User: The site on this target, a DUF1971 domain-containing protein from Acetobacteraceae, is mostly a loop between a strand and a short helix. It mixes greasy side chains with polar groups that must give up water when covered. How can a nanobody accommodate both?

Target: MKPYRITSEFNEITLPAGLRQRHATKAGVWAVIRILEGTATLVYVDTGEVRHLTPCEPGLIKPEQTHYLKLSGLVRLKLEFYDSDPVHSL

Starting nanobody: EVQLLESGGGEVQPGGSLRLSCAASGFTLGKDQLSWYRQAPGKQREWVSVIDSRGIIDYAESVKGRFTISRDNAKNTLYLQMSSLRAEDTAVYYCVRVSYPGGSPQDVPEVYWGQGTLVTVKP

Structure prediction before any mutation:
Amino acid sequence: MKPYRITSEFNEITLPAGLRQRHATKAGVWAVIRILEGTATLVYVDTGEVRHLTPCEPGLIKPEQTHYLKLSGLVRLKLEFYDSDPVHSL
Amino acid sequence: EVQLLESGGGEVQPGGSLRLSCAASGFTLGKDQLSWYRQAPGKQREWVSVIDSRGIIDYAESVKGRFTISRDNAKNTLYLQMSSLRAEDTAVYYCVRVSYPGGSPQDVPEVYWGQGTLVTVKP
Repeated sequence: MKPYRITSEFNEITLPAGLRQRHATKAGVWAVIRILEGTATLVYVDTGEVRHLTPCEPGLIKPEQTHYLKLSGLVRLKLEFYDSDPVHSL
Repeated sequence: EVQLLESGGGEVQPGGSLRLSCAASGFTLGKDQLSWYRQAPGKQREWVSVIDSRGIIDYAESVKGRFTISRDNAKNTLYLQMSSLRAEDTAVYYCVRVSYPGGSPQDVPEVYWGQGTLVTVKP
């Protein structure tokens, strides 16, 4: 399975501010946060679950799932967007 | 030429207040993501606050409730109002602009830094 959209790389300086605040994908849209270097913290607002993302541990966002990212230091990451469940591509 | 010029730094007693300004030229402030960063001597630079074109604002936990970011689009100026200052707030403070050519986060972003303004909180 392939994503229908991949963002450019972001770092801790260039990460869009909207990703630091509570937001969700549209219905029917999954997102995968891929860490290329460093780490980031993904918080799922609905459950309170916290994931520590690394190059080996990508972050999965389900459609309409409210979440945000926290950054504590240097990081490089990108987002991939899918129109179906990408669980087998993780 | 794109320029960011910080001012308003100085010495202040613990518990005091300062207002930093960042005058922008060569671009219109209201369409970009703008941040304050700081760097204490011998330490890595640290993100302080961000404001974007939609008015989305966030703060580092260490300054939340004490610092307020704002902008005045008519004056093309970004501000950081600092209050309840502590010794650990001593740093050079930088204004940072992030621009997305083509208006989309999918584009490779361009980053512009100001020269910095020194804030010293006396022990």

Reply: We can compare substitutions one at a time against the incumbent, the best design so far. All structures and outcomes here are computed predictions, not laboratory measurements.

User: Start with I to L at position 57, in the binder's CDR2 loop.

Reply: I57 hydrogen-bonds through its backbone to target Q21. Predicted binding is about the same with leucine, so the starting design stays. L57 keeps that bond, probably because it needs no particular side chain, although binder P105 loses its bond to target S8.

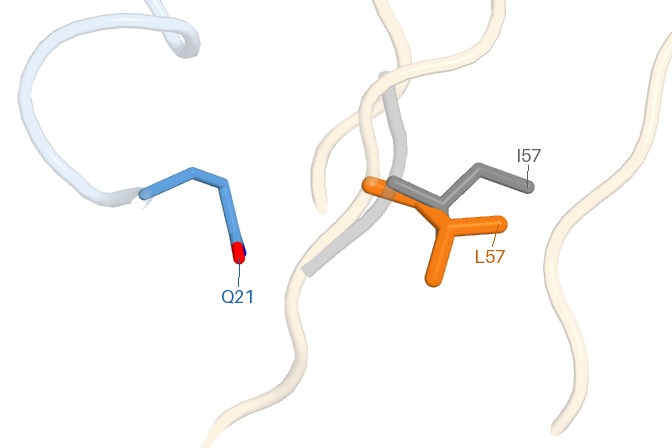
I to L at position 57 beside target Q21, with the old side chain gray, the new one orange and target residues blue. These views use one predicted model apiece and draw its polar contacts as dashes; the text goes by what most predictions agree on, which may be fewer bonds.

User: What about something polar there, I to Q?

Reply: Again the isoleucine's contact is its backbone bond to target Q21. This candidate is predicted to bind about as tightly as the incumbent and is set aside. The bond persists, supporting the idea that the main chain does the work here.

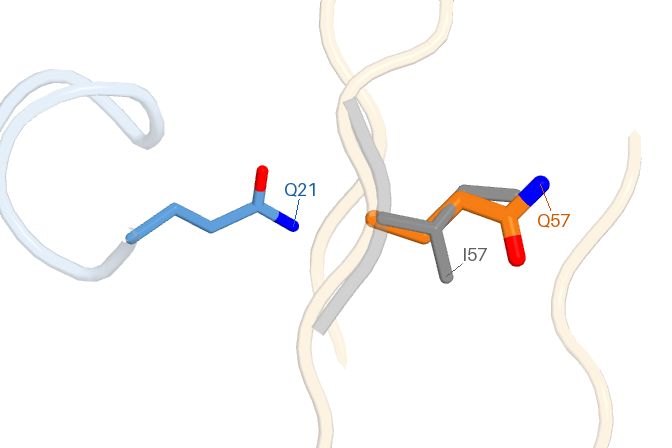
I to Q at position 57, with target Q21.

User: And Q to R at position 33, in CDR1?

Reply: Q33 hydrogen-bonds to the backbone of target L15 and A17 and rests against P16 and A17. Arginine is predicted to weaken binding, so glutamine stays. The candidate cannot be placed reliably on the target. Arginine is longer, charged and unable to accept hydrogen bonds with its side chain, so it may match that backbone poorly.

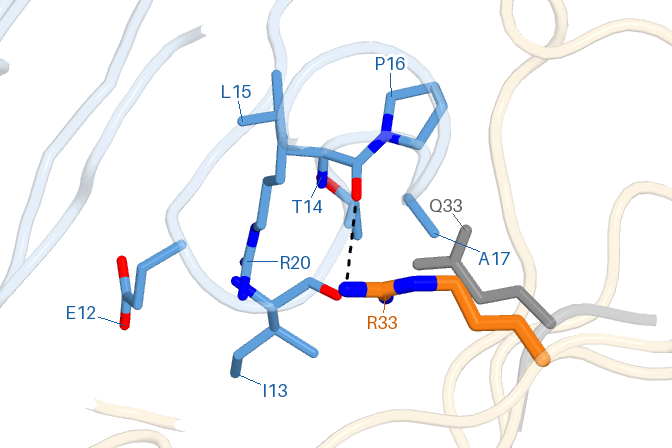
Q to R at position 33, with target E12 through A17 and R20.

User: How does Q to L at position 106, in CDR3, fare?

Reply: Q106 lies against target R5, on the strand. Predicted binding is essentially unchanged, and the incumbent stands. L106 touches target R5, T7 and F10, but binder P105 loses its bond to S8 and its contact with F10. The gains and losses may cancel.

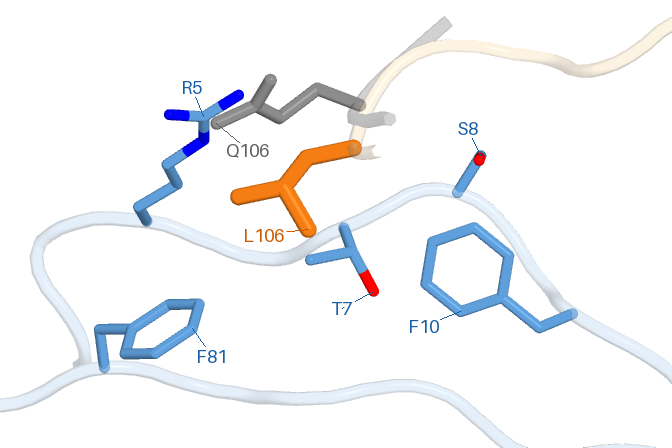
Q to L at position 106, with target R5, T7, S8, F10 and F81.

User: Next door, what does D to N at position 107 do?

Reply: D107 makes a backbone hydrogen bond to target S8. The substitution is predicted to improve binding, and this candidate becomes the incumbent. N107 keeps the bond. Binder P105 gains a backbone-to-backbone bond with S8 while leaving target P16, and binder P109 picks up target F10. Removing the negative charge may help CDR3 settle against the target loop.

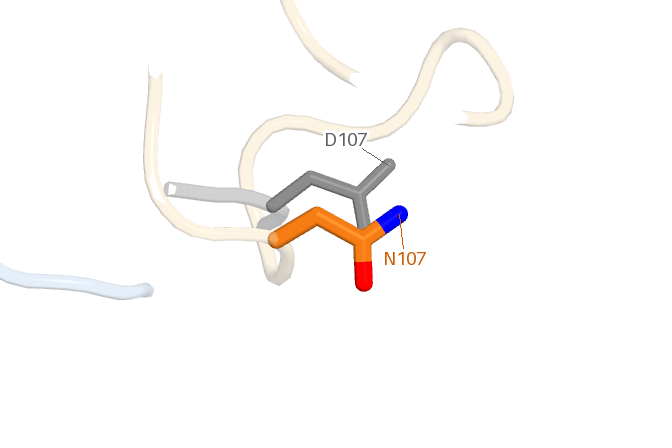
D to N at position 107, with no target residue near enough to show.

User: With N107 in place, what about P to A at position 109?

Reply: P109, also in CDR3, sits against target F10 and T14. Alanine leaves predicted binding about level and is not kept. A109 touches only T14, and the backbone-to-backbone bond between binder P105 and target S8 disappears. Neither lost contact seems decisive, so they may not fully explain the benefit of N107.

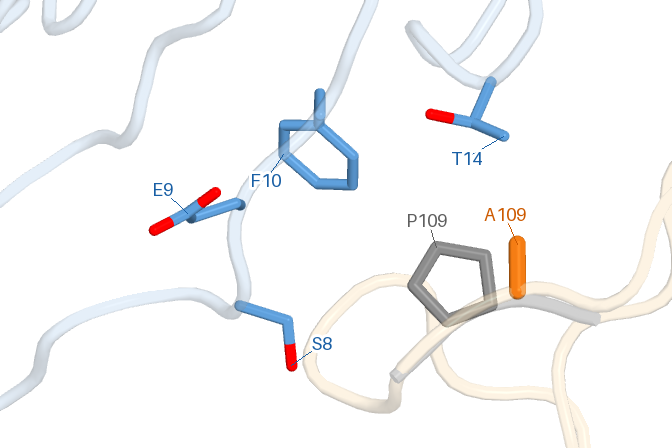
P to A at position 109, with target S8, E9, F10 and T14.

User: What happens with Q to I at position 33?

Reply: The glutamine bonds to the main chain of target L15 and A17. Predicted binding is far weaker with isoleucine, and the candidate is dropped. No dependable arrangement of the complex emerges. A branched hydrocarbon cannot replace the amide's hydrogen bonds and may leave target backbone groups covered but unpaired.

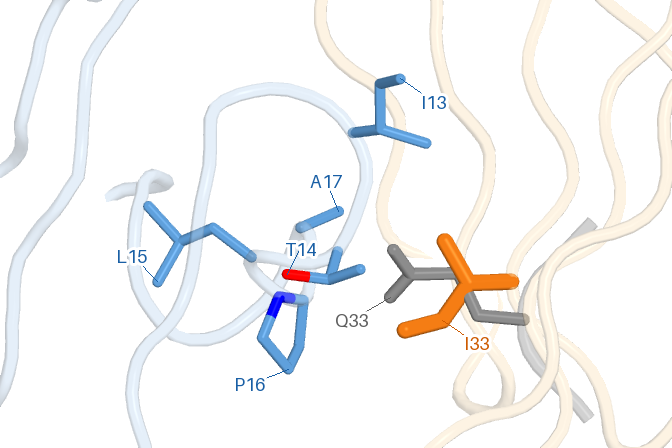
Q to I at position 33, with target I13 through A17.

User: And V to S at position 98?

Reply: V98, near the start of CDR3, nestles against target I13 and T14. Serine is predicted to impair binding severely, so valine remains. The new contacts are uncertain, but a small polar side chain probably gives up useful hydrophobic packing.

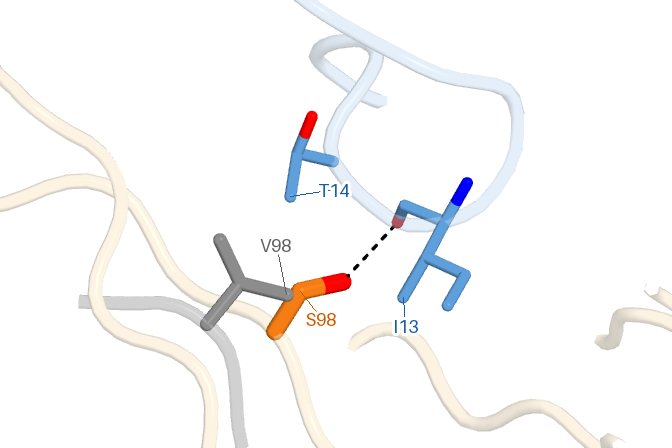
V to S at position 98, with target I13 and T14.

User: How about D to W at position 52, in CDR2?

Reply: D52 touches A17 on the target helix. This candidate is predicted to bind much more weakly and is passed over. It has no trustworthy bound structure, though a plausible reason is that the large indole ring lacks room beside the helix.

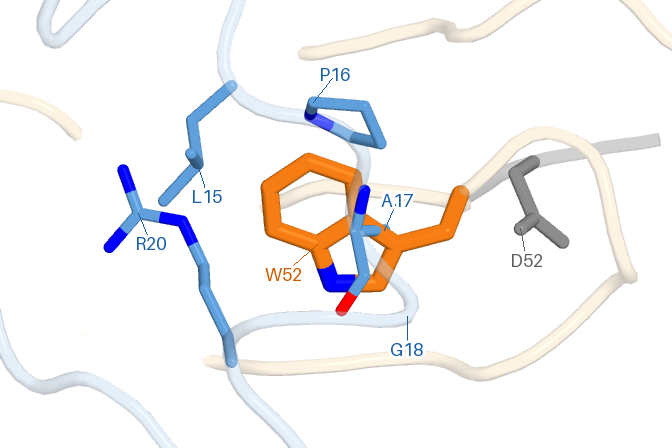
D to W at position 52, overlaid on the incumbent's pose, with target L15 through G18 and R20.

User: What does N to Q at position 107 give?

Reply: N107 reaches target S8 through a backbone hydrogen bond. Predicted binding hardly moves, and asparagine is retained. Q107 makes the same bond. Since both neutral amides perform alike, their advantage over aspartate probably concerns charge more than length.

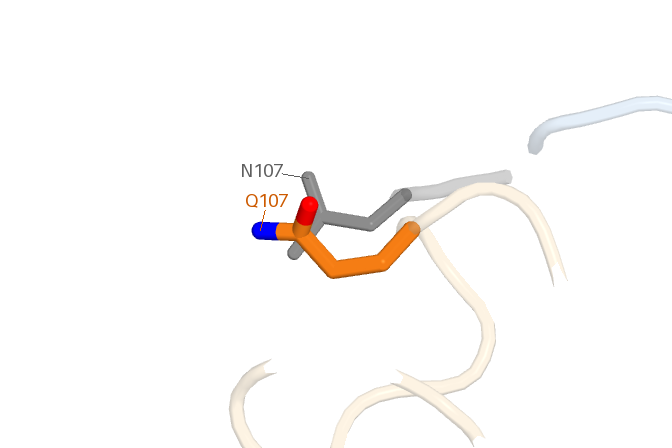
N to Q at position 107, with no target residue close enough to draw.

User: Consider Q to W at position 33.

Reply: Q33 contacts target P16 and A17 while bonding to the L15 and A17 backbone. Tryptophan is predicted to diminish binding sharply, leaving the incumbent in place. How this candidate would dock is unclear. Its rigid ring probably crowds the site without reproducing the amide's bonds.

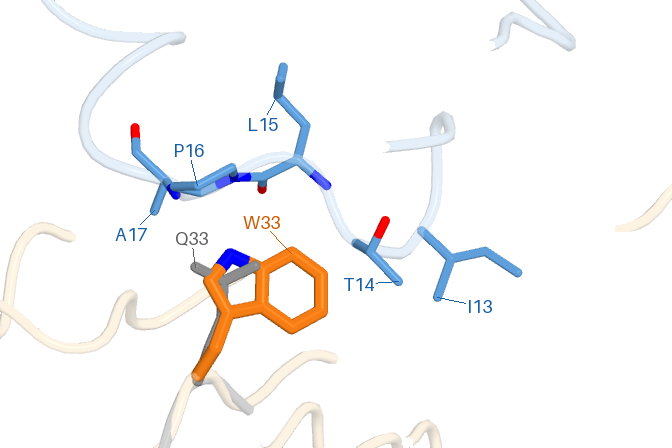
Q to W at position 33, with target I13 through A17.

User: And Q to D at the same position?

Reply: This replaces the same amide that bonds to target L15 and A17. Predicted binding is weaker, though the drop is smaller than with isoleucine or tryptophan, and Q33 stays. No reliable contacts can be assigned. Aspartate is shorter and its charged side chain cannot donate a hydrogen bond, suggesting that both reach and bonding pattern matter.

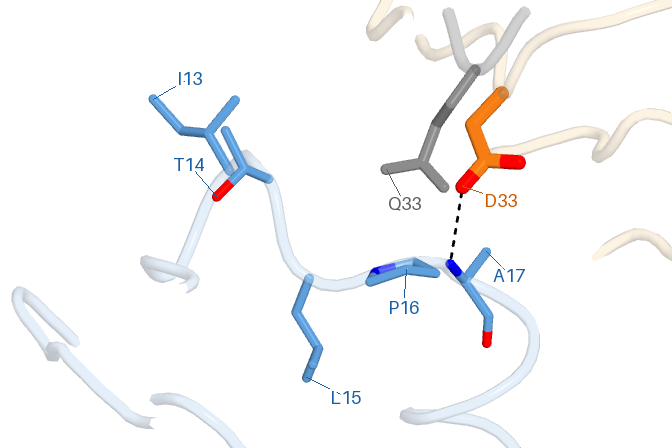
Q to D at position 33, with target I13 through A17.

User: What about Y to W at position 100, in CDR3?

Reply: In the incumbent, Y100 hydrogen-bonds to the backbone of target T14 and leans on P16. The candidate is predicted to bind about equally well and is not adopted. W100 keeps only the P16 contact. Binder P105 and N107 lose backbone bonds to target S8, and binder P109 leaves F10, while binder D58 and P105 gain contacts with target R20 and P16, respectively. That new packing may offset the losses.

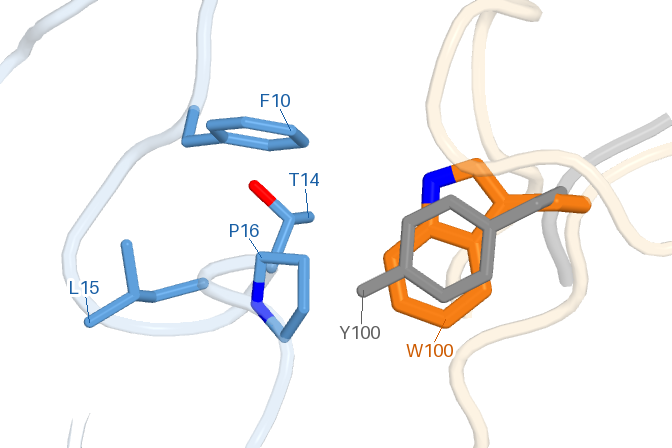
Y to W at position 100, with target F10, T14, L15 and P16.

User: How does Q to Y at position 106 compare?

Reply: Q106 touches target R5. There is no clear change in predicted binding, so glutamine stays. Y106 spreads across target R5, I6 and T7. As with leucine, covering more of this edge apparently adds little.

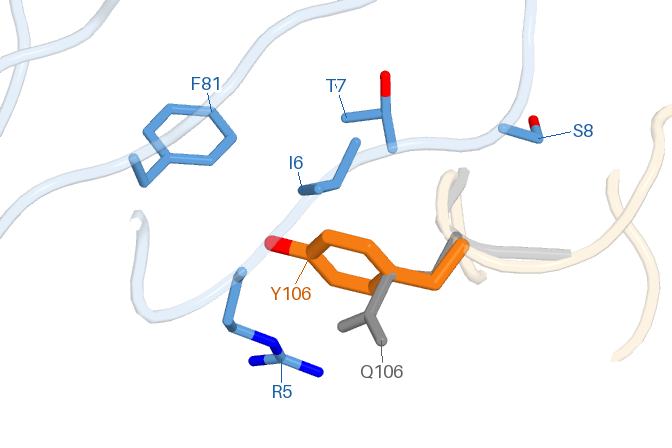
Q to Y at position 106, with target R5 through S8 and F81.

User: And I to L at position 56, in CDR2?

Reply: I56 rests on target A17 and Q21. Leucine is predicted to strengthen binding and joins N107 in a new incumbent. L56 touches the same residues, while binder D52 loses contact with A17. The contacts do not explain the gain, though moving the side chain's branch point might ease the fit.

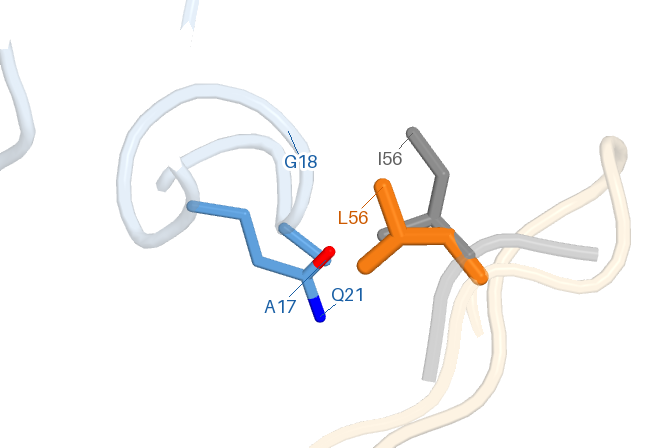
I to L at position 56, with target A17, G18 and Q21.

User: What follows from Y to E at position 100?

Reply: Y100 now lies against target F10 and P16 and still bonds to the T14 backbone. Glutamate is predicted to impair binding, so tyrosine is kept. E100 makes no lasting contact with the target, and binder P105 and N107 lose their bonds to S8. Given that tryptophan is tolerated, an aromatic surface here probably matters more than tyrosine's hydrogen bond.

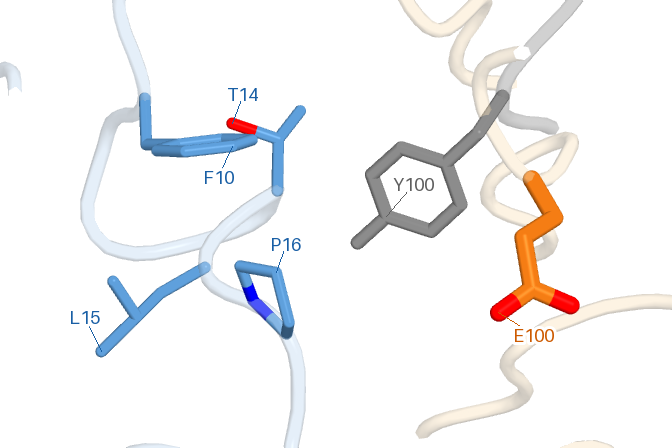
Y to E at position 100, with target F10, T14, L15 and P16.

User: How about V to L at position 98?

Reply: V98 fits against target I13 and T14. With leucine, predicted binding is far weaker, and the incumbent holds. The modelled complex is too uncertain to read contacts from. Since serine also fares badly, this spot seems to need a hydrophobic group of valine's size and shape.

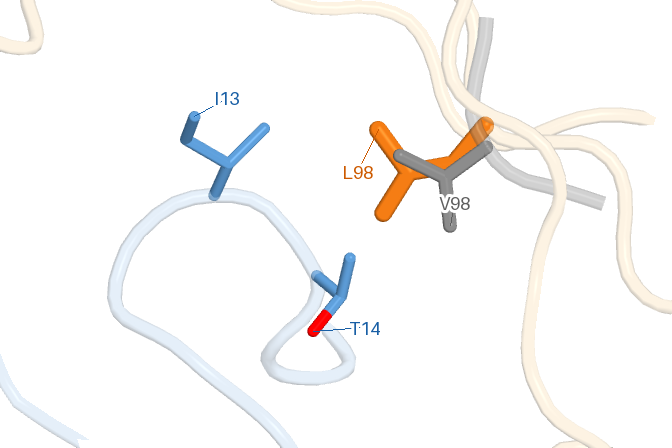
V to L at position 98, with target I13 and T14.

User: And P to Y at position 105, in CDR3?

Reply: In the incumbent, P105 engages the target only through backbone hydrogen bonds to S8. Tyrosine is predicted to boost binding greatly, and this candidate takes over. Y105 preserves those bonds and adds packing against target T7, F10, P16 and L19. Its ring probably covers a largely hydrophobic patch that proline is too small to fill.

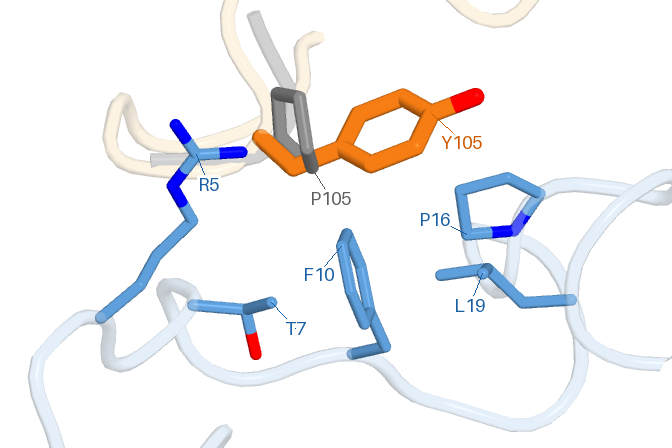
P to Y at position 105, with target R5, T7, F10, P16 and L19.

User: Which design comes out best overall?

Reply: It combines D to N at position 107, I to L at position 56 and P to Y at position 105. It is predicted to bind far more tightly than the starting design, with moderate confidence in the modelled interface.

Final nanobody: EVQLLESGGGEVQPGGSLRLSCAASGFTLGKDQLSWYRQAPGKQREWVSVIDSRGLIDYAESVKGRFTISRDNAKNTLYLQMSSLRAEDTAVYYCVRVSYPGGSYQNVPEVYWGQGTLVTVKP

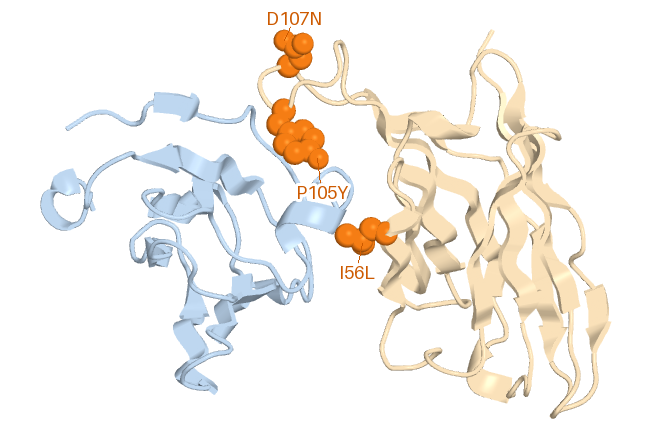
The whole final complex, with the target pale blue, the binder pale orange and side chains that differ from the start as orange spheres.

User: So what does this target want from a binder?

Reply: The predictions favor hydrogen bonds to its loop backbone, surrounded by closely fitted packing. On the binder, that means glutamine at 33 for the backbone of target L15 and A17, and compact valine at 98 against target I13 and T14. They favor an aromatic ring at 100 over target P16, and tyrosine at 105 across target T7, F10, P16 and L19. Leucine is preferred at 56, beside target A17 and Q21, as is a neutral amide at 107, whose backbone bonds to target S8.

Binder positions 57, 106 and 109 tolerate the substitutions tried, without predicted gain. The predictions argue against replacing Q33, making 98 polar or larger, putting a bulky ring at 52, or placing negative charge at 100 or 107.